Designing a minibinder against Cas2

How does a small helical protein hold a surface that mixes charged, polar and greasy groups? The site on the bacterial CRISPR-associated endoribonuclease Cas2 spans a helix, nearby strand residues and an arginine-rich loop. Covering its nonpolar parts is favorable, but any polar group that loses its water needs a new partner.

The target sequence is: MRRRWNNIIVSYDIHDSKRLQKVGKVMKDYGERVLYSVFECRLSSAEFARMKDRIDEVIDHMEDSVRFYFVCDKCVKNVLVSGQGSGFLEESNVIIA

The starting design, an 81-residue minibinder, is: SLIKAIEKFEDEMDALALELMAQGLSNEEVMREVTAEGEKRMEEMQKEFGLTSARKQAELRFIIQGALNMTQGFVEELSNQ

Modelled complex:
């Protein structure tokens, strides 16, 4: 299968509970939640642009902060987890049917 | 729209890479040409969609670099055959 994705970590600090909930809903369309305010995504650049537009429409640009980290394929394999969780988008292969 | 232009750009850079590989260019030569075309296309998009602020231009540059990185991965994957 041909890959057409960027590996993206999204981390956010949203200072209003309603906006926080809305950001979380947007992020669920694009990636997997790994921490309360951190998602891991694989997106084309066009999909990223759409996600960013939706985020930008929800946040308060004076109070809130969102960081988008693009991580190369080699680097994304170098994720060390302490506590609960697995590496970057390591197969959610719980579905082994 | 700008998002559709980005989508078209992604496809066209992959296609350009394939054409250049078929001409016998090395991966380095292919990506040099693809990157140069990407810069040109980015400037065209900035003009077409009225991206005049430094912030919006920086955002587009970041997005375009992501697309070029995807094309580089595509080229490298094909070369491993």
């Amino acid at each position: 299968m041909r890959r057409r994705w960027n590996n993206i970590i999204v981390s956010y600090d949203i200072h209003d509970s309603k906006r926080l909930q809305k950001v979380g809903k947007v992020m669920k369309d694009y990636g997997e939640r790994v921490l309360y305010s951190v998602f891991e995504c694989r997106l084309s650049s066009a999909e990223f642009a759409r996600m960013k537009d939706r985020i930008d429409e929800v946040i308060d640009h004076m109070e809130d902060s969102v960081r988008f980290y693009f991580v190369c394929d080699k680097c994304v394999k170098n994720v060390l987890v302490s506590g609960q969780g697995s590496g970057f988008l390591e197969e959610s292969n719980v579905i082994i049917a | 729209s700008l998002i559709k232009a980005i989508e078209k750009f992604e496809d066209e850079m992959d296609a350009l890479a394939l054409e250049l590989m078929a001409q016998g260019l090395s991966n380095e030569e292919v990506m040099r040409e693809v990157t140069a075309e990407g810069e040109k296309r980015m400037e065209e998009m900035q003009k077409e969609f009225g991206l005049t602020s430094a912030r919006k231009q920086a955002e587009l540059r970041f997005i375009i670099q992501g697309a070029l990185n995807m094309t580089q991965g595509f080229v490298e994957e094909l070369s491993n055959q």

Every effect on binding described here, like every structure, is predicted by computation and has not been measured.

The starting design meets the target with its first and third helices. From the first, Ile3, Ile6, Glu7 and Glu10 gather around target Ser45 and Ala46, while Asp14 pairs with target Arg4. The third contributes Glu59, Phe62, Ile63, Ala67 and Met70. Each variant is made from the current lead, initially this design, and compared with it.

What happens on changing isoleucine 3 to aspartate and glutamate 59 to glutamine? The variant ranks far lower and is dropped. In the current lead, binder Ile3 rests against target Ala46, Ala49 and Arg50, and binder Glu59 forms a salt bridge with target Lys52. The variant cannot be placed reliably on the target. Losing either the nonpolar cover or the charge pair could be responsible.

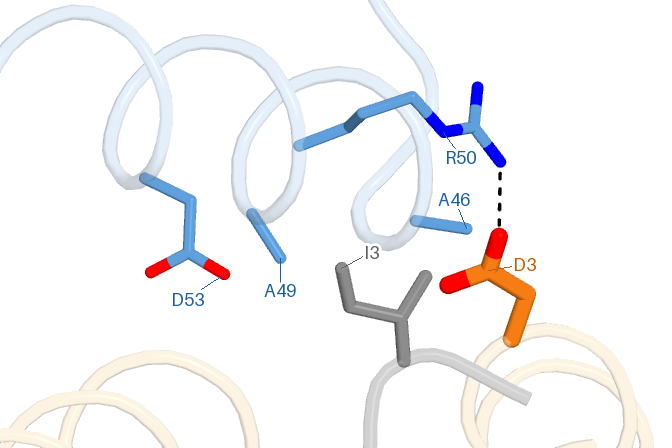
Isoleucine 3 to aspartate, with the old side chain in gray, the new one in orange, and target Ala46, Ala49, Arg50 and Asp53 in blue. Throughout, dashed lines are the polar contacts of just the one model drawn; only those that persist from model to model count as bonds in the text.

What about glycine 66 to leucine with phenylalanine 74 to methionine? This is a poorer predicted binder, and neither edit is kept. Binder Gly66, in the third helix, only grazes the target, whereas leucine reaches target Phe48 and Phe70. Around target Ser45, binder Glu10 gains a hydrogen bond, but Ile6 loses its contact and Ile63 its backbone hydrogen bond. Position 74 has no lasting contact in either form. The added bulk may shift how the binder sits.

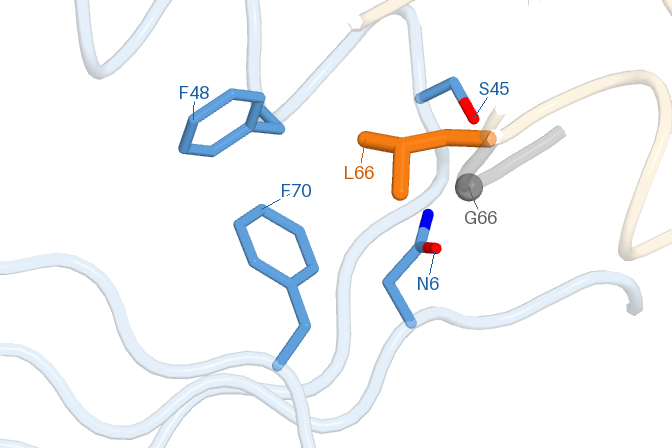
Glycine 66 to leucine, beside target Asn6, Ser45, Phe48 and Phe70.

How does glutamate 59 to tryptophan fare? It gives a far poorer predicted binder, so the current lead stands. Binder Glu59 lies along target Lys52 and complements its charge, and with a large neutral ring there, no dependable arrangement emerges. Glutamine also lacks that charge, which suggests that the salt bridge matters.

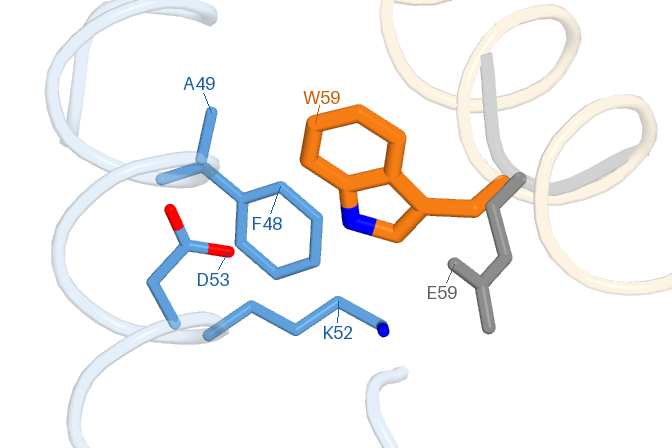
Glutamate 59 to tryptophan, laid onto the earlier design's pose, with target Phe48, Ala49, Lys52 and Asp53.

What does glycine 73 to arginine do? The variant ranks higher and becomes the current lead. Glycine at this point in the third helix makes no lasting contact. Arginine forms a salt bridge with target Asp73 and hydrogen bonds to the backbone of target Arg3 and Trp5, gains that apparently outweigh the nearby positive charge of Arg3. Elsewhere, binder Phe62 gains contact with target Phe48 and Phe68, the backbone of binder Gly66 bonds to target Asn6, and binder Ile3 leaves target Ala46.

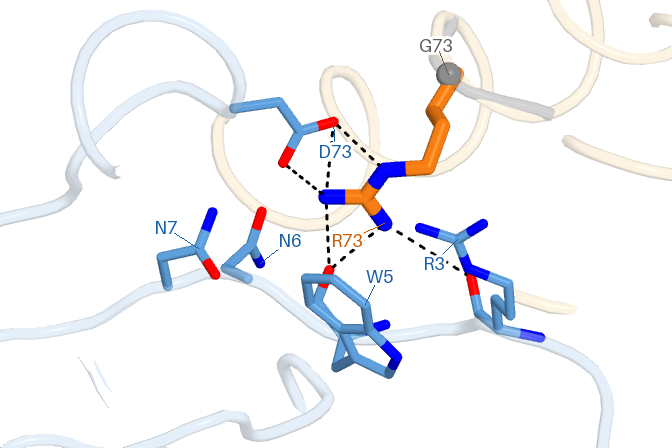
Glycine 73 to arginine, with target Arg3, Trp5, Asn6, Asn7 and Asp73.

With binder Arg73 in place, what comes of glycine 66 to leucine alone? It ranks far lower and is set aside. The current lead has the backbone of Gly66 hydrogen bonded to target Asn6, while the variant has no trustworthy placement. Both leucine variants fit the idea that the helix passes too close to the target here to take a bulky side chain comfortably.

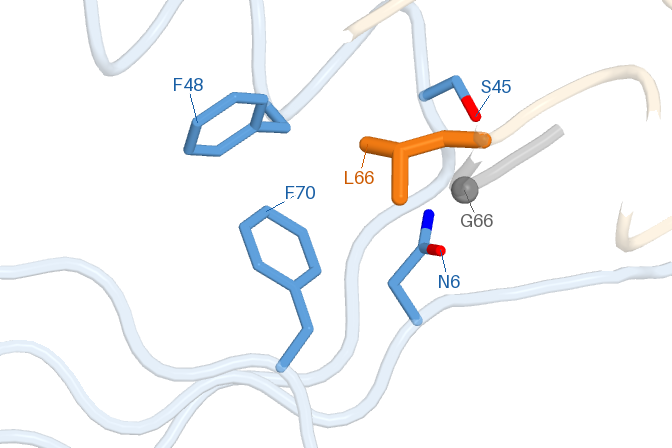
Glycine 66 to leucine, with target Asn6, Ser45, Phe48 and Phe70.

What follows from methionine 70 to glutamate with glutamate 77 to aspartate? The result is a better predicted binder, and both edits carry forward. Binder Met70 lies against target Arg4, Trp5, Asn6 and Ser44. Glutamate still touches Arg4 and Ser44, and adds hydrogen bonds to target Asn6 and the Ser45 backbone. The shorter binder Asp77 gives up a salt bridge to target Arg3, and binder Glu10 and Phe62 lose some contacts. A carboxylate plausibly suits this polar niche better than methionine, though the edits are not tested separately.

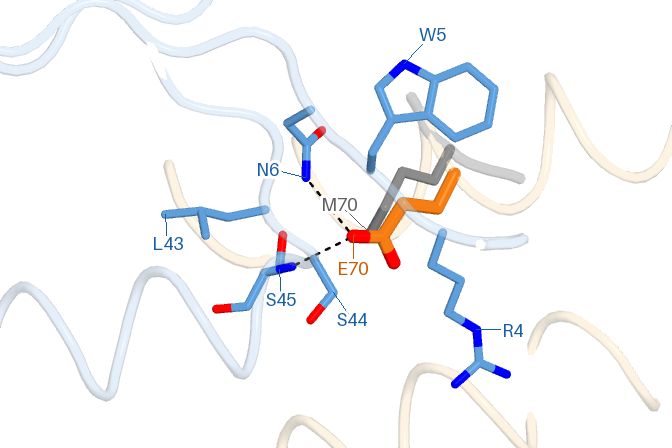
Methionine 70 to glutamate, among target Arg4, Trp5, Asn6, Leu43, Ser44 and Ser45.

How does the design respond to methionine 42 to glutamate? It becomes a far poorer predicted binder, and the edit is discarded. Binder Met42, in the second helix, has no stable contact with the target, yet the variant's position becomes uncertain. The contacts do not explain this. One possibility is that the charge disturbs the binder's own fold.

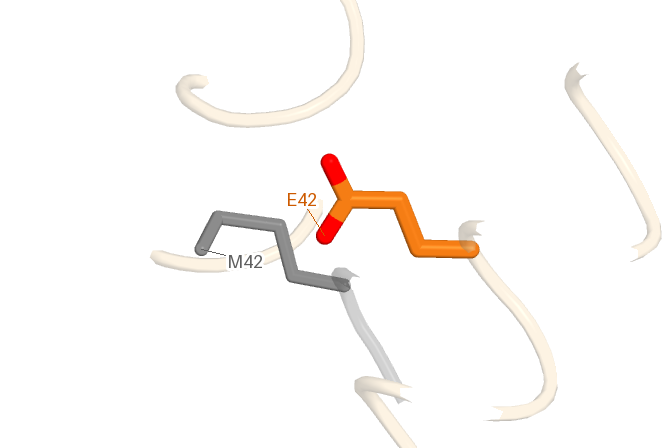
Methionine 42 to glutamate, with no target residue close enough to be drawn.

And glutamate 70 to asparagine with arginine 73 to histidine? This pair ranks far lower, leaving the current lead unchanged. Both new side chains hydrogen bond to target Arg3, and Asn70 also engages target Arg4 and Trp5. Gone, however, are the bonds from binder Glu70 to target Asn6 and Ser45, and the salt bridge from binder Arg73 to target Asp73. The new hydrogen bonds seem a weak substitute for what the charged residues provide.

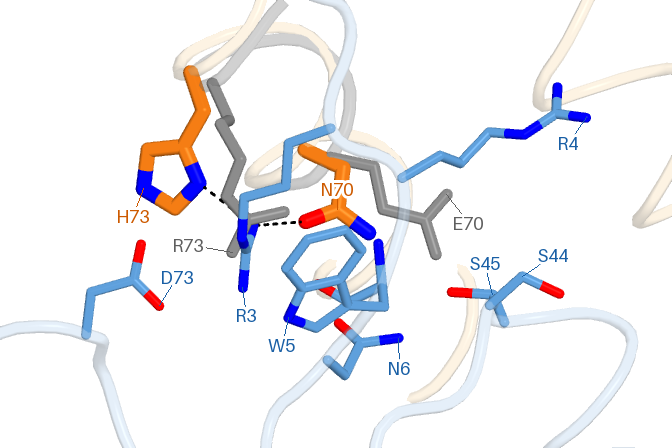
Glutamate 70 to asparagine and arginine 73 to histidine, with target Arg3, Arg4, Trp5, Asn6, Ser45 and Asp73.

What is the effect of isoleucine 6 to valine with isoleucine 63 to alanine? The variant is a far poorer predicted binder and is not kept. Binder Ile6 covers target Ser45 and Ala46, and binder Ile63 fits against target Ser45 and Phe48. With both trimmed, no convincing complex is predicted. Smaller side chains probably leave gaps against the target helix, but either edit could dominate.

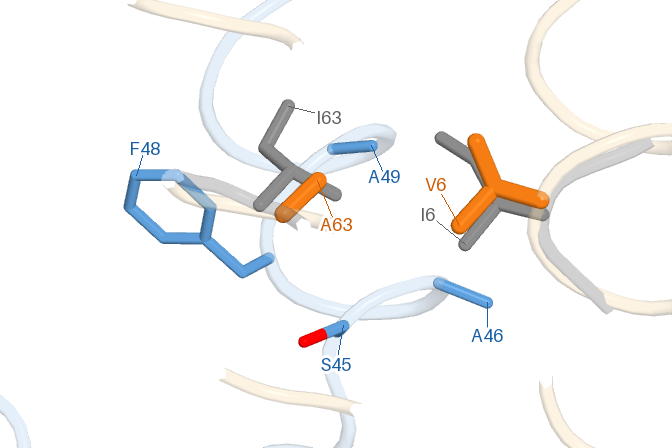
Isoleucine 63 to alanine and isoleucine 6 to valine, laid onto the earlier design's pose, with target Ser45, Ala46, Phe48 and Ala49.

Where does isoleucine 6 to methionine with glutamate 7 to methionine rank? Far lower, so both edits are dropped. The original binder residues both touch target Ala46, and the variant cannot be positioned with confidence. Position 6 may need the particular size and shape of isoleucine, although the lost charge at position 7 could equally be the cause.

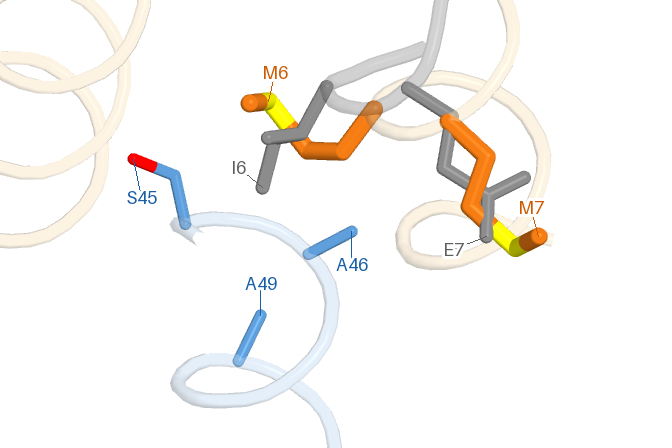
Isoleucine 6 to methionine and glutamate 7 to methionine, near target Ser45, Ala46 and Ala49.

What about leucine 60 to phenylalanine with glutamine 72 to arginine? This variant ranks higher and takes over as the current lead. Neither position in the third helix keeps a contact with the target, before or after. Binder Asn69 does gain a hydrogen bond to target Asn6, so the effect may be indirect, but the contacts do not reveal which edit is responsible or how.

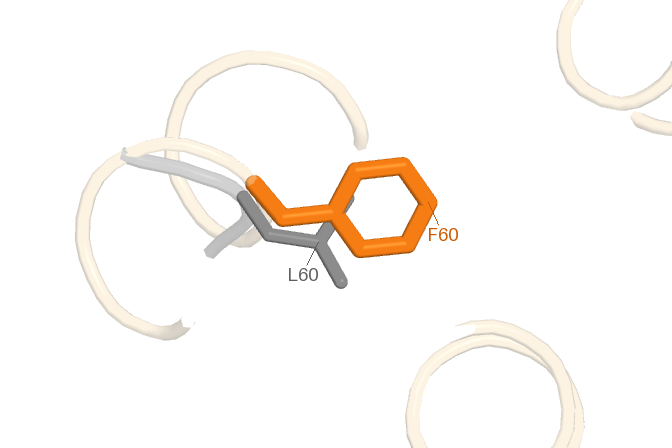
Leucine 60 to phenylalanine, with no target residue near enough to show.

How do arginine 55 to lysine and arginine 73 to glycine fare together? They make a far poorer predicted binder and are rejected. Binder Arg55 only brushes target His61, and lysine holds no contact. Glycine gives up the links from binder Arg73 to target Trp5 and Asp73. Binder Glu10 also loses its bonds to target Arg4, although binder Asp11 and Glu70 gain polar contacts. Since arginine alone raised the ranking at position 73, its removal is the likelier cause.

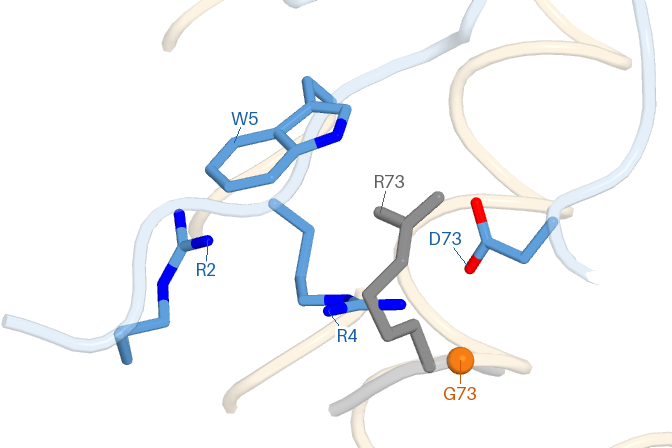
Arginine 73 to glycine, with target Arg2, Arg4, Trp5 and Asp73.

What comes of isoleucine 6 to lysine with glutamate 70 to aspartate? The variant ranks far lower, and the current lead stays. No reliable complex is available to inspect. Lysine puts a charge where binder Ile6 meets target Ser45 and Ala46, and aspartate may be too short to bond to target Asn6 and Ser45 as binder Glu70 does. Either could account for the result.

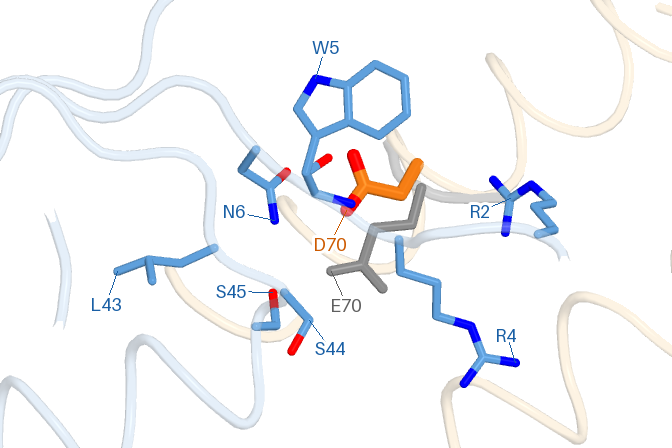
Glutamate 70 to aspartate, laid onto the earlier design's pose, with target residues including Arg4, Asn6, Ser44 and Ser45.

What happens with aspartate 11 to tyrosine and arginine 73 to glutamine? This is a far poorer predicted binder, and neither edit survives. In the current lead, binder Asp11 forms a salt bridge with target Arg4, which tyrosine merely skims. Glutamine keeps none of the arginine's hold on target Trp5 and Asp73. Binder Glu10 also parts from Arg4, while binder Glu70 gains a hydrogen bond to target Ser45. Lost charge pairing is a reasonable explanation.

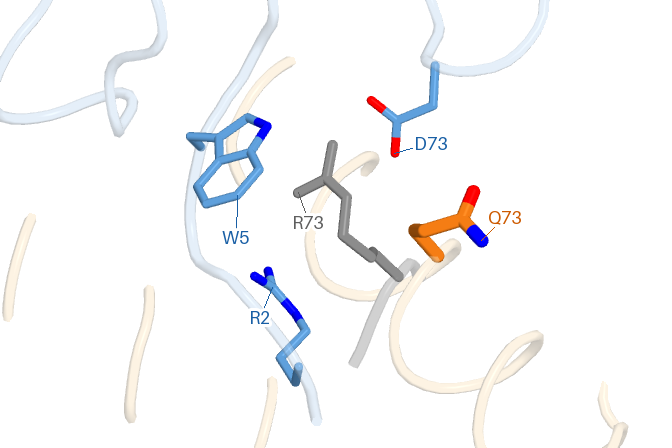
Arginine 73 to glutamine, with target Arg2, Trp5 and Asp73.

How does glutamate 7 to lysine with glutamate 10 to leucine compare? It ranks far lower and is discarded. Binder Glu7 touches target Ala46, while binder Glu10 pairs with target Arg4 and hydrogen bonds to the backbone of target Ser45. The variant finds no well-defined position. A leucine side chain can make neither polar interaction, and lysine adds positive charge near a basic surface, so both may contribute.

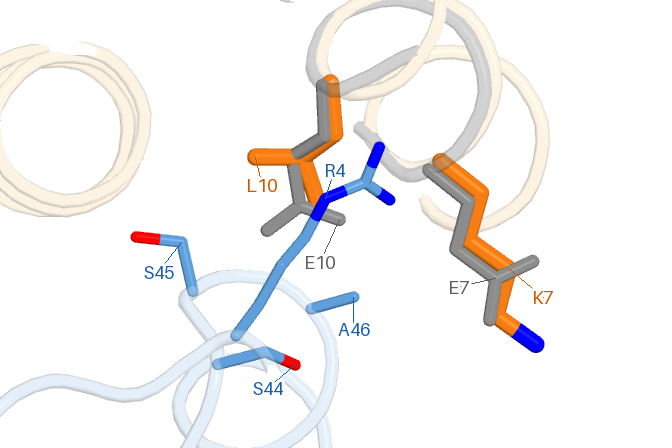
Glutamate 10 to leucine and glutamate 7 to lysine, laid onto the earlier design's pose, with target Arg4, Ser44, Ser45 and Ala46.

What does aspartate 14 to glutamate do? The variant ranks about level with the current lead and is not adopted. Either acid forms a salt bridge with target Arg4, suggesting that the exact length matters little here. Binder Glu10 loses a backbone hydrogen bond to Arg4 and binder Ile63 its packing against target Ser45, without evident cost.

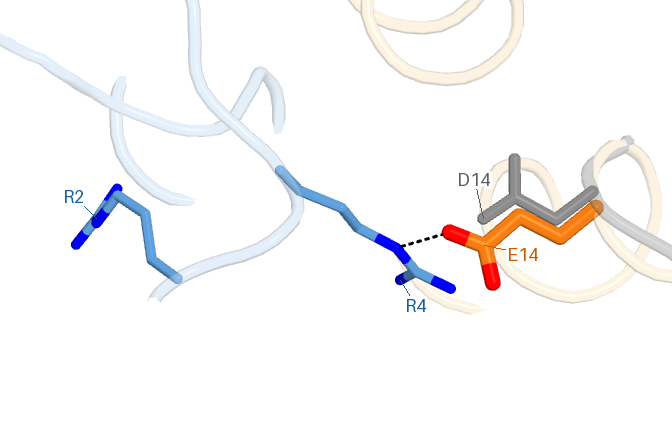
Aspartate 14 to glutamate, beside target Arg2 and Arg4.

And threonine 35 to isoleucine? It is neither a clearly better nor a clearly poorer predicted binder, so threonine stays. This position in the binder's second helix makes no lasting contact with either side chain, which fits the lack of effect.

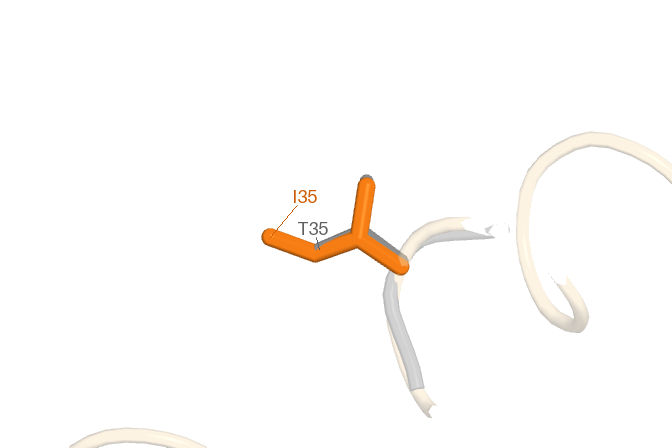
Threonine 35 to isoleucine, with no target residue within drawing distance.

Which design ranks highest overall? It is the one carrying leucine 60 to phenylalanine, methionine 70 to glutamate, glutamine 72 to arginine, glycine 73 to arginine and glutamate 77 to aspartate. It is a far better predicted binder than the starting design, and its interface is modelled with confidence.

Its sequence is: SLIKAIEKFEDEMDALALELMAQGLSNEEVMREVTAEGEKRMEEMQKEFGLTSARKQAEFRFIIQGALNETRRFVEDLSNQ

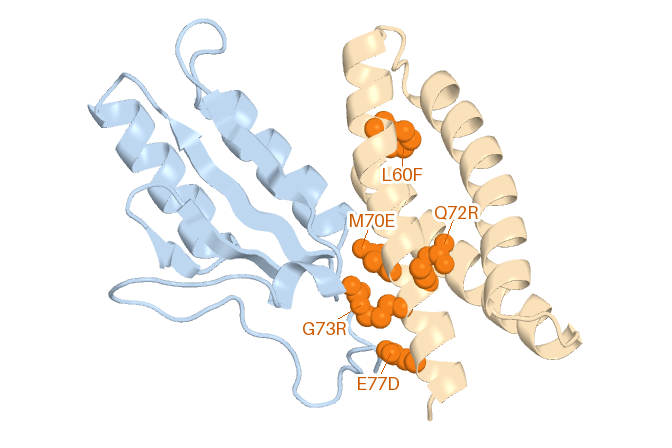
The whole final complex, with the target in pale blue, the binder in pale orange and the side chains that differ from the start as orange spheres.

What does this target want from a binder? The predictions favor a close nonpolar fit surrounded by matched charges. Binder isoleucines at 3, 6 and 63 cover the target helix around Ser45 to Arg50, and acids at 10, 11 and 14 pair with target Arg4, with either acid serving at 14. Single edits support binder glutamate at 59, facing target Lys52, and arginine at 73, reaching target Asp73 and the Trp5 backbone. Paired edits point to glutamate at 70, bonding to target Asn6 and the Ser45 backbone. Binder Phe60 and Arg72 are favored together, for reasons that remain unclear.

The predictions disfavor leucine in place of binder Gly66, tryptophan at 59 and glutamate in place of Met42, even though position 42 holds no contact with the target. They also argue against removing the arginine at 73 and, on the evidence of paired edits, against shrinking or charging the interface isoleucines, shortening Glu70 or neutralizing the acids around target Arg4.